A helical minibinder against an ASCH domain-containing protein

The surface the binder covered was a face of strands edged by loops, with exposed aromatic side chains near its middle and many acidic ones around them. It belonged to an ASCH domain-containing protein from Micromonosporaceae, and the binder, 71 residues long, met it with two helices.

Target sequence: MDLVLGPLRAAGPIRIGMPFAEAERVLHSLEGYRPPAPGERVNAGFADFESGLSVSVGRGRDGNVEAVEVYGPSRDVTVLYRDIAVFDFPAEEVIRRLSEIAPIQVEDDGMRVLAPELLLSLWRSVLPEGPDDEDGRYFEAALVAVPGYYG

Starting binder: NERDLAKLERILEHMREAFRREVREEVAKLAAEGASAEEIAEAVEDLRFTWLNRGRHVLKLWRERVARRQQ

Structure prediction before any mutation:
């Protein structure tokens, strides 16, 4: 199953600009939605799925969705920005492919990558300490946003 | 093991530092633009949610890594 990221579509039926309360209801209605375990608390707009995918919807000042962050990797879901599987290739390869499309800003030594013209940012929690280190080899979060989000 | 725990501790500290830095920068930017105290508080709360969600995900990935090593 493919999850497509884009400025007018963030995650399947979740769209940038829709009312936040509606986005929450849609998230909870999606196939594979996994309700919080007893005693577990999650922030408004956050959803886990049985695939291992997680999604967080960000509410803008007007009460509408201004950003969506997707957390991966997921075993059963491919997260695509255009034809780039952002969690399934090494971060350095994803960076290279994105730089061919638009200017990018590489921050925090490569842990945060911003493509403002694409309304996209990618994040990883750590950098690999050597070529055999799997930790941080891949991006762990991707965020798509409304026009003007990055200023 | 001790190596895994030490790496997790470094990751979490870097994330706390990044959060604090982003809050300072966002507050300074909004204040310079004349934003109200309410607008600034809302922006800080949004940053807090972002970093809490990232922290939750980092811990999930770490637990999965440790579990694989114990099999």
């Amino acid at each position: 199953m493919d999850l497509v990221l884009g400025p007018l579509r963030a995650a399947g039926p979740i769209r940038i600009g829709m009312p936040f309360a509606e986005a929450e209801r849609v998230l909870h209605s999606l196939e594979g939605y996994r309700p919080p375990a007893p005693g577990e608390r999650v922030n408004a707009g956050f959803a886990d799925f049985e695939s291992g995918l997680s999604v967080s919807v960000g509410r803008g000042r007007d009460g509408n969705v201004e950003a969506v962050e997707v957390y991966g990797p997921s075993r059963d879901v491919t997260v695509l920005y255009r034809d780039i599987a952002v969690f399934d290739f090494p971060a350095e390869e994803v960076i290279r492919r994105l730089s061919e499309i638009a200017p990018i800003q590489v921050e925090d030594d490569g842990m945060r990558v911003l493509a403002p013209e694409l309304l996209l940012s990618l994040w990883r929690s750590v950098l690999p300490e050597g070529p055999d280190d799997e930790d941080g080899r891949y991006f762990e979060a991707a965020l798509v946003a409304v026009p003007g989000y990055y200023g | 093991n001790e190596r895994d725990l030490a790496k997790l501790e470094r990751i979490l500290e870097h994330m706390r530092e990044a959060f604090r830095r982003e809050v300072r920068e966002e507050v300074a930017k909004l204040a310079a633009e004349g934003a109200s105290a309410e607008e600034i508080a809302e922006a800080v709360e949004d940053l807090r949610f972002t970093w809490l969600n990232r922290g939750r995900h980092v811990l999930k990935l770490w637990r999965e890594r440790v579990a694989r090593r114990q099999q």

Nothing was measured in the lab: the structures were computed, and each effect was called from a model's prediction of the interface. A script chose the replacements, applying each set to the current lead, the best design up to that point. Below, replaced residues are always the binder's, and the partners they touch are the target's.

Round 1 made H57->R + R65->Y, both on helix 2. H57 had rested against the target's Y71, G72 and E140, and R65 had formed a salt bridge with D135. The prediction was much looser binding. The arginine found backbone hydrogen bonds but left E140, the tyrosine held nothing, and the binder's K60 and L61 lost their contacts. Releasing both acidic partners may have been the cost.

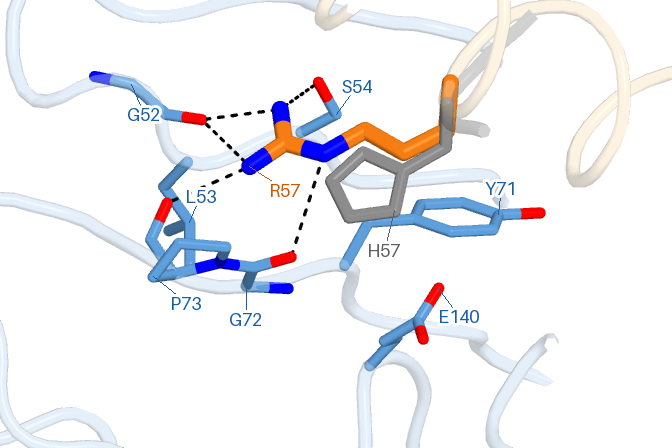
H57->R near the target's Y71, G72 and E140, with the old side chain gray, the new one orange and target residues blue. These views use one predicted model apiece and draw its polar contacts as dashes; a bond that most other predictions lack is treated as absent in the text.

Round 2 tried I11->V + R56->A. I11, on helix 1, had leaned on the target's V126, while R56, on helix 2, had paired with E40 and D48 and lain against F46. The modeled complex suggested a looser hold. Valine still reached V126, but alanine touched nothing, so the likelier cause was losing a side chain that served acids and an aromatic ring at once.

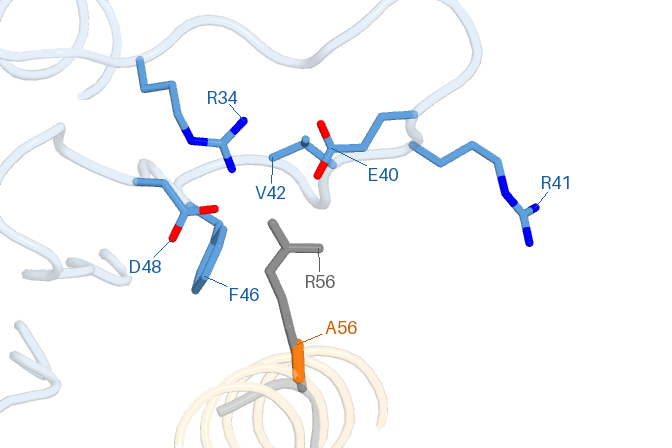
R56->A beside the target's E40, F46 and D48.

Round 3 evaluated K7->E + M15->L on helix 1, where K7 had bridged to the target's D133 and D135 and M15 had touched W123. This binder was predicted to bind more weakly. Glutamate put a negative charge beside D135, and the shorter leucine no longer met W123; either could have hurt.

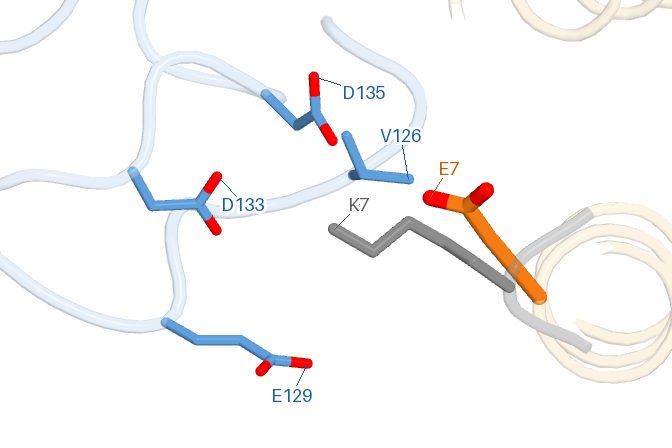
K7->E near the target's D133 and D135.

Round 4 introduced I11->W + R54->N + H57->G + K60->R. Besides I11 at V126 and H57 at Y71, this altered R54, which had paired with the target's E69 and lain on W123, and K60, hydrogen-bonded to the G52 backbone. Predicted affinity fell sharply. The model could not place the binder reliably, leaving no contacts to interpret, though stripping two central side chains together was a plausible cause.

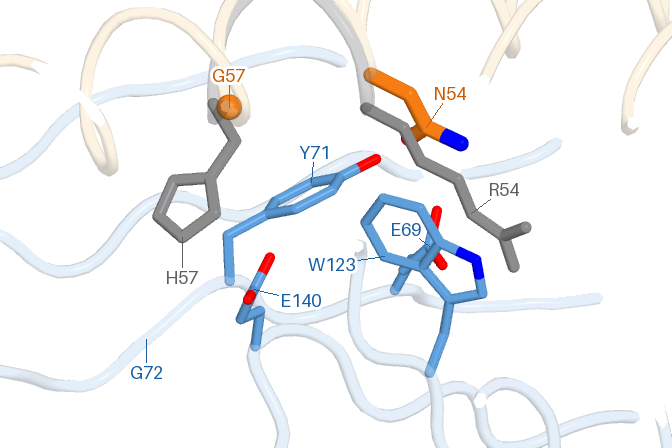
R54->N and H57->G laid onto the earlier pose, by the target's E69, Y71, W123 and E140.

Round 5 made I11->L + F49->V + T50->V. I11 had touched the target's V126, F49 had rested on N43, and T50 had only grazed E69. With these in, the model showed looser binding. Leucine moved from V126 to S125, while the valines kept roughly the old contacts, and the binder's N53 came off Y71. Poorer hydrophobic fit may have contributed.

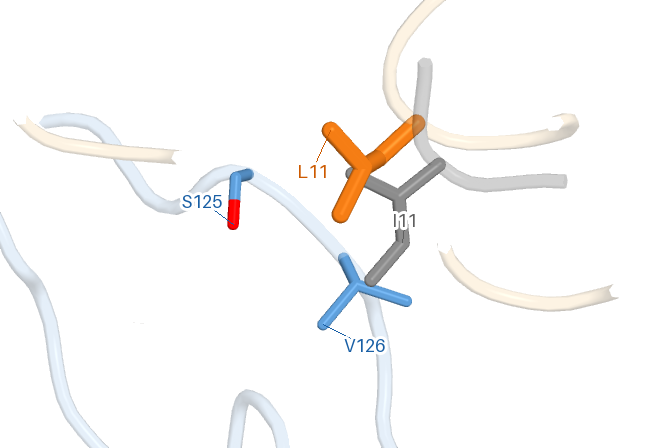
I11->L beside the target's S125 and V126.

Round 6 tried R10->H + E39->D + R56->W. All had formed salt bridges: R10 with the target's E129, E39 with R61, and R56 with E40 and D48. The modeled complex pointed to weaker binding than the current lead's. Aspartate kept its bridge, histidine lost E129, and tryptophan covered F46 and D48 without supplying a charge. Ring contact apparently could not make up for the lost ion pairs.

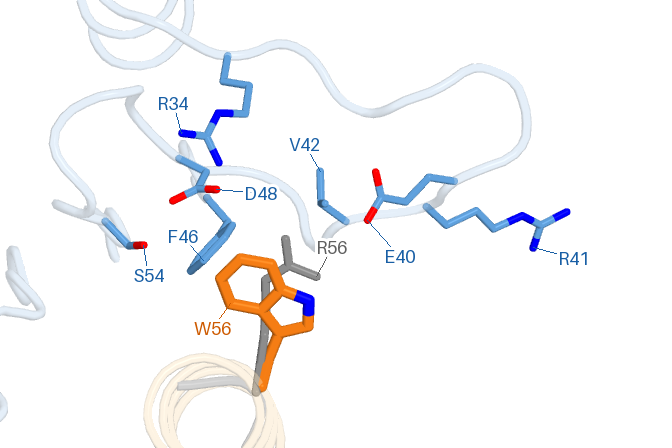
R56->W among the target's E40, F46 and D48.

Round 7 evaluated I11->Q + E39->S + L61->W, where the old residues had met the target's V126, R61 and E140, respectively. Binding was expected to be weaker. Tryptophan spread over G72, P73 and E140, but the binder's H57 lost its packing against G72. Serine gave up R61 and glutamine set a polar group against V126, which together may have outweighed the added surface.

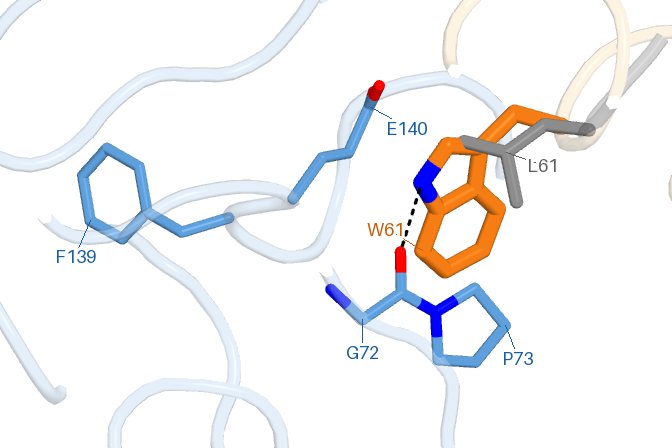
L61->W near the target's G72, P73 and E140.

Round 8 introduced N53->W + R54->V + H57->Y in the middle of helix 2. N53 had hydrogen-bonded to the target's N43 and S56, R54 had paired with E69, and H57 had lain against Y71 and G72. Predicted affinity stayed about the same, and the current lead was kept. The binder shifted, with tryptophan against E40, V42 and F46, and both valine and tyrosine on Y71. New packing seemed to offset the polar links surrendered.

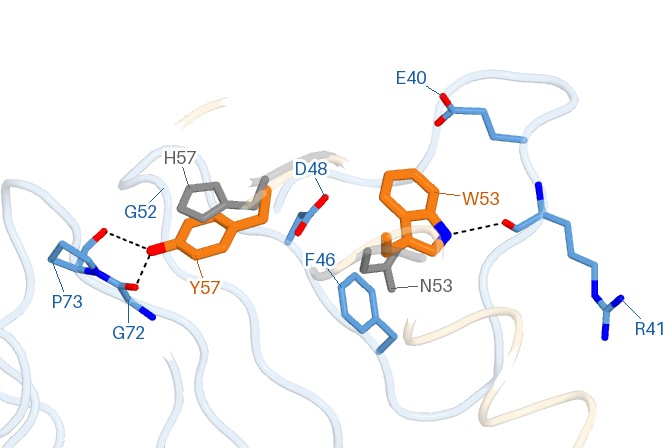
N53->W and H57->Y, with the old binder laid onto the new pose, near the target's E40, F46, G72 and P73.

Round 9 made R56->Y + R65->A, replacing the arginines that had paired with the target's E40 and D48 and with D135. The model's answer was looser binding. Neither new side chain kept a steady partner. The binder's K60 picked up D48, but this apparently did not compensate for removing positive charges from both acidic patches.

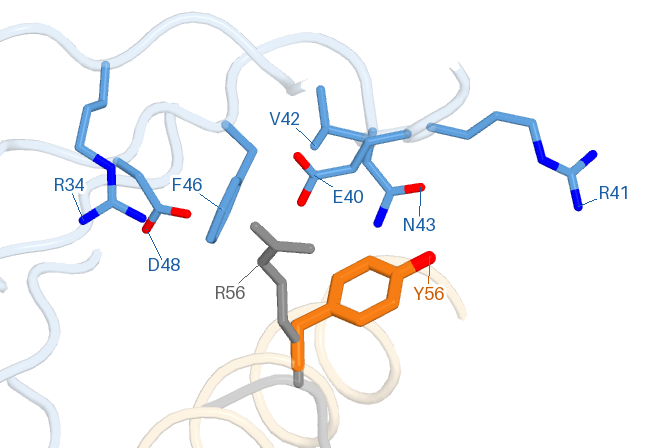
R56->Y near the target's E40, F46 and D48.

Round 10 tried E39->R + R54->E + R56->N + H57->D. E39 had paired with the target's R61, R54 with E69, and R56 with E40 and D48, while H57 had touched E140. The modeling suggested a large loss of binding and gave no trustworthy placement. Judging from the earlier pose, repulsion was likely, with new acids facing E69 and E140 and an arginine facing R61.

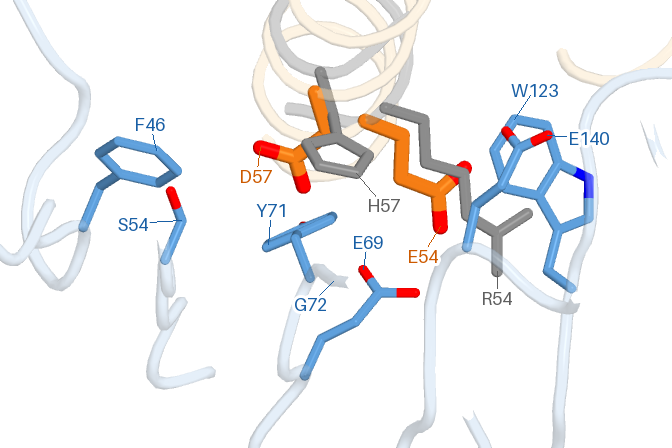
H57->D and R54->E laid onto the earlier pose, by the target's E69, Y71 and E140.

Round 11 evaluated R54->K + L61->F. R54 had engaged the target's E69 and W123, and L61 had touched E140. This binder was predicted to bind about as strongly as the current lead, which stayed. Lysine preserved both contacts and added Y71, and phenylalanine reached G72 and P73. The pose shifted, however, and the binder's N53 lost its hydrogen bonds, perhaps cancelling the gains.

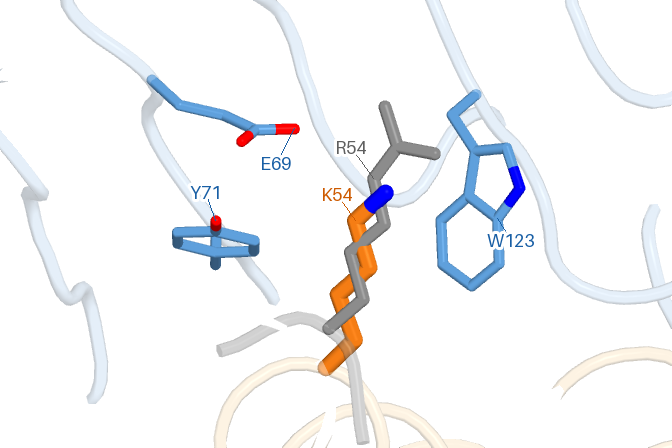
R54->K among the target's E69, Y71 and W123.

Round 12 introduced H14->R + E42->H + F49->N. H14, on helix 1, had lacked a steady partner; on helix 2, E42 had brushed the target's R61 and F49 had rested on N43. Predicted affinity rose, and this became the current lead. Arginine reached M111 and the S125 backbone, histidine settled against G60 and R61, and N49 hydrogen-bonded through its backbone to N43. Each added something, so the gain may have been shared.

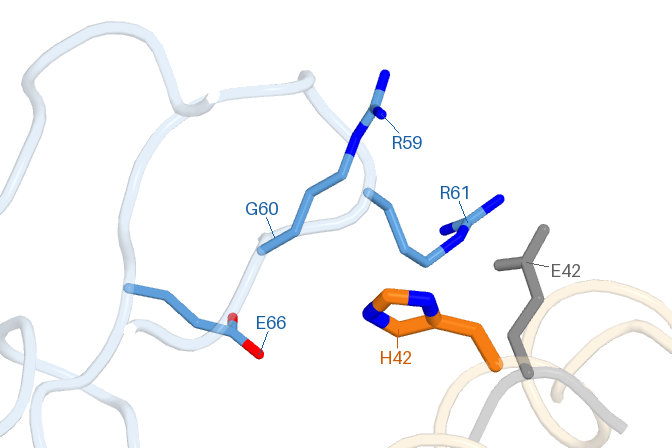
E42->H beside the target's G60, R61 and E66.

Round 13 made N53->D + K60->R. N53 had hydrogen-bonded to the target's N43 and S56, and K60 to the G52 backbone. The computed result was looser binding. Those bonds survived and arginine even gained D48, so the contacts did not readily explain it. Burying an acid against F46 and Y71, or bringing arginine near the target's R34, might have been costly.

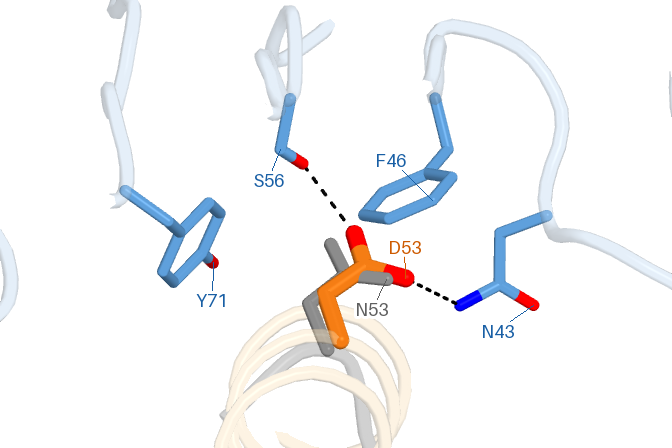
N53->D among the target's N43, F46, S56 and Y71.

Round 14 tried I11->L + L52->E + R56->V. I11 had now been touching the target's S125 and V126, L52 had skimmed N43, and R56 had still held E40 and D48. The modeled complex indicated much looser binding. Glutamate bonded to N43, but valine kept only F46 and leucine again left V126. The binder's M15 and R21 also lost W123 and D108, suggesting that both helices had loosened.

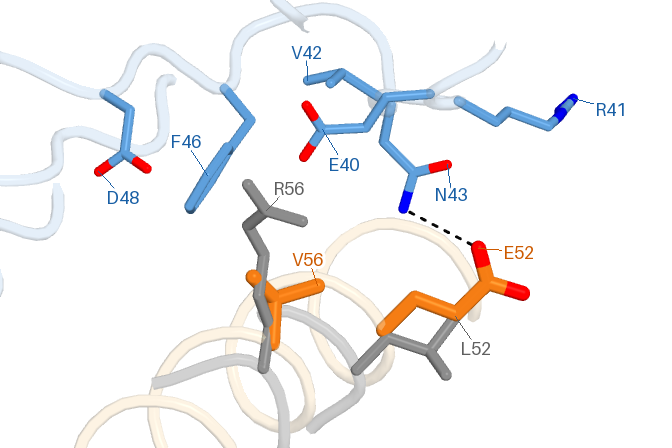
R56->V and L52->E near the target's E40, N43, F46 and D48.

Round 15 evaluated K7->R + E13->A + R16->E + L61->M. K7 had paired with the target's D133 and D135, L61 had by now scarcely reached E140, and the others had no steady partners. Predicted strength matched the current lead's, so none was kept. Arginine retained both aspartates and added E129, while the rest stayed largely off the target. Preserving the positive charge seemed sufficient here.

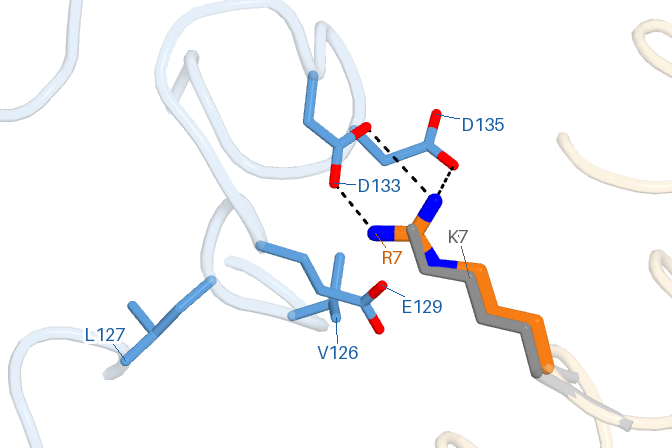
K7->R near the target's E129, D133 and D135.

Round 16 introduced E39->R + D46->E + N49->Y + N53->M. E39 had paired with the target's R61, D46 had sat close to E66, and both asparagines had hydrogen-bonded to N43. Predicted affinity dropped. Arginine lay against R61 with no salt bridge, and glutamate remained near E66. Tyrosine bonded to the A44 backbone and methionine kept F46 and Y71, but losing the bonds to N43 and S56 probably added to the charge penalty.

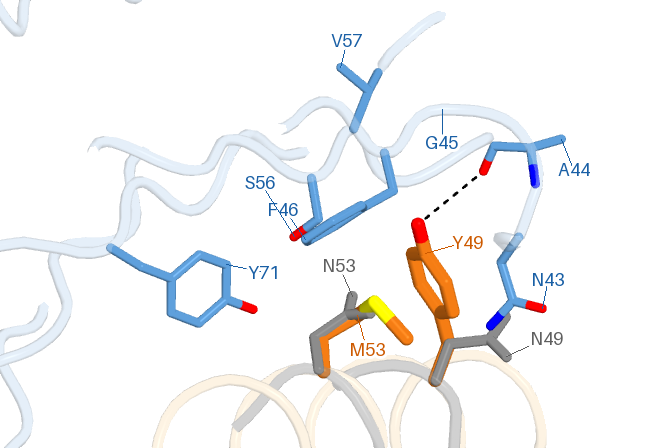
N53->M and N49->Y around the target's N43, A44, F46, S56 and Y71.

Round 17 made M15->I + R54->L + H57->Y + K60->V. M15 and R54 had both touched the target's W123, with R54 also holding E69; H57 had met Y71 and G72, and K60 had bonded to G52. The model foresaw far looser binding. Leucine and tyrosine stayed on the aromatic patch, but isoleucine and valine lost the target altogether. Since round 8 had tolerated similar changes at 54 and 57, the losses at 15 and 60 were the likelier culprits.

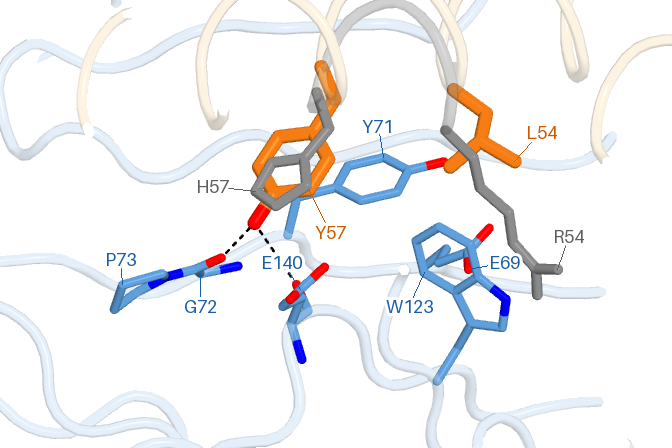
H57->Y and R54->L by the target's E69, Y71, W123 and E140.

Round 18 tried E26->K + T50->V. E26, on helix 1, had made no lasting contact, and T50 had lightly touched the target's E69 and Y71. The modeled complex suggested tighter binding, and both replacements were carried forward. Lysine hydrogen-bonded to the Y149 backbone, valine edged toward the same residue, and the binder's D46 now bonded to it and lay against it. Engaging the target's C-terminal tail probably helped, though neither replacement was tested alone.

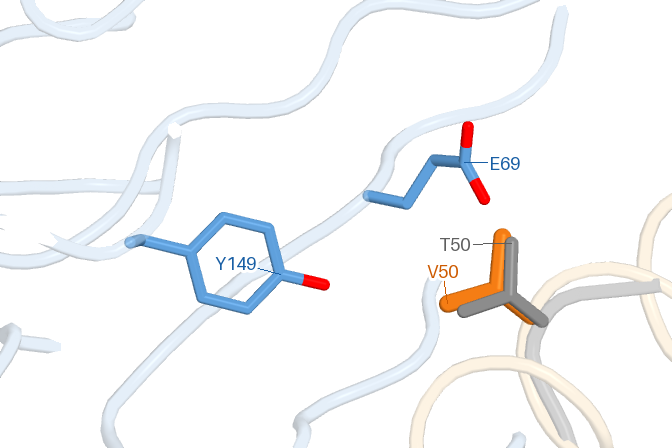
T50->V near the target's E69 and Y149.

Round 19 evaluated A18->S + R20->Q + E22->Q + R54->Q. On helix 1, A18 and R20 had been free of the target and E22 had sat near the like-charged D108; R54 had still held E69 and W123. This binder was predicted to bind more strongly and became the current lead. Serine hydrogen-bonded to D108, Q22 to R112, and the binder's R21 gained E107, while Q20 stayed free. Q54 gave up the salt bridge but lay on Y71 and W123. Trading repulsion for hydrogen bonds along helix 1 was a plausible source of the gain.

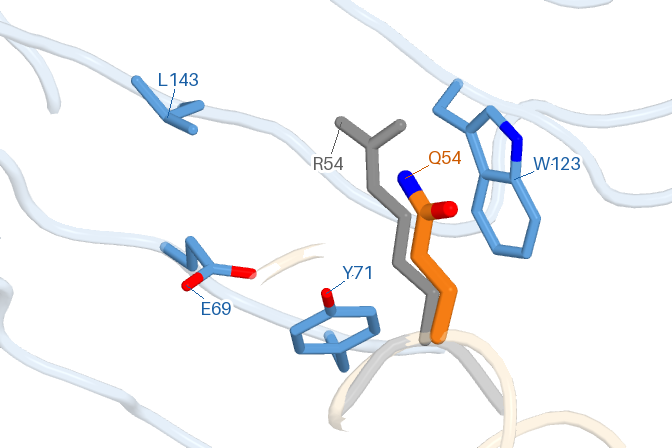
R54->Q among the target's E69, Y71 and W123.

That design was the best overall, with a confidently modeled interface and far stronger predicted binding than the start. It carried H14->R + A18->S + R20->Q + E22->Q + E26->K + E42->H + F49->N + T50->V + R54->Q.

Final binder: NERDLAKLERILERMRESFQRQVREKVAKLAAEGASAEEIAHAVEDLRNVWLNQGRHVLKLWRERVARRQQ

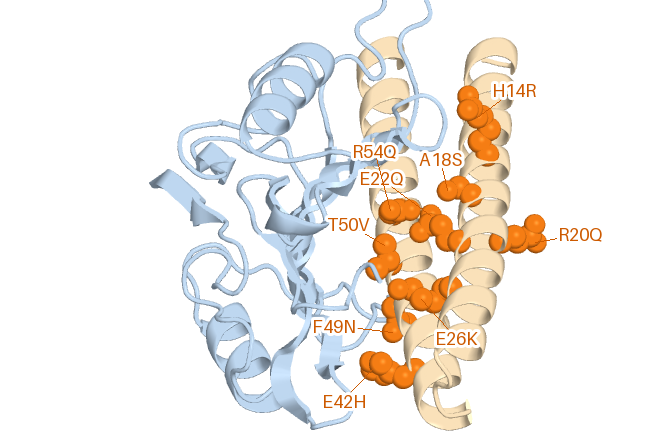
The whole final complex, with the target pale blue, the binder pale orange and side chains that differ from the start as orange spheres.

Because replacements always came in groups, the lessons for single positions are inferences. On helix 2, the predictions favored arginine at 56, spanning the target's E40, D48 and F46; every variant without it fared worse. They favored a neutral amide at 53, bonding to N43 and S56, and histidine at 57, against Y71 and E140, although aromatics at both were tolerated in a shifted pose. Position 54 could do without its charge, with glutamine lying on Y71 and W123. Around this center, the model preferred the binder's E39 opposite R61, H42 by G60 and E66, N49 at N43, K60 at G52 and R65 at D135.

On helix 1, the predictions favored a positive side chain at 7 for the target's D133 and D135, isoleucine at 11 for V126 and methionine at 15 for W123. The gains came with polar side chains at 14, 18, 22 and 26, reaching the target's D109, D108, R112 and Y149, respectively. They argued against acids at 7, 53, 54 or 57, a positive charge facing the target's R61, and shortening the side chains at 15 or 56. Extra bulk generally did not repay the loss of a well-placed charge or hydrogen bond.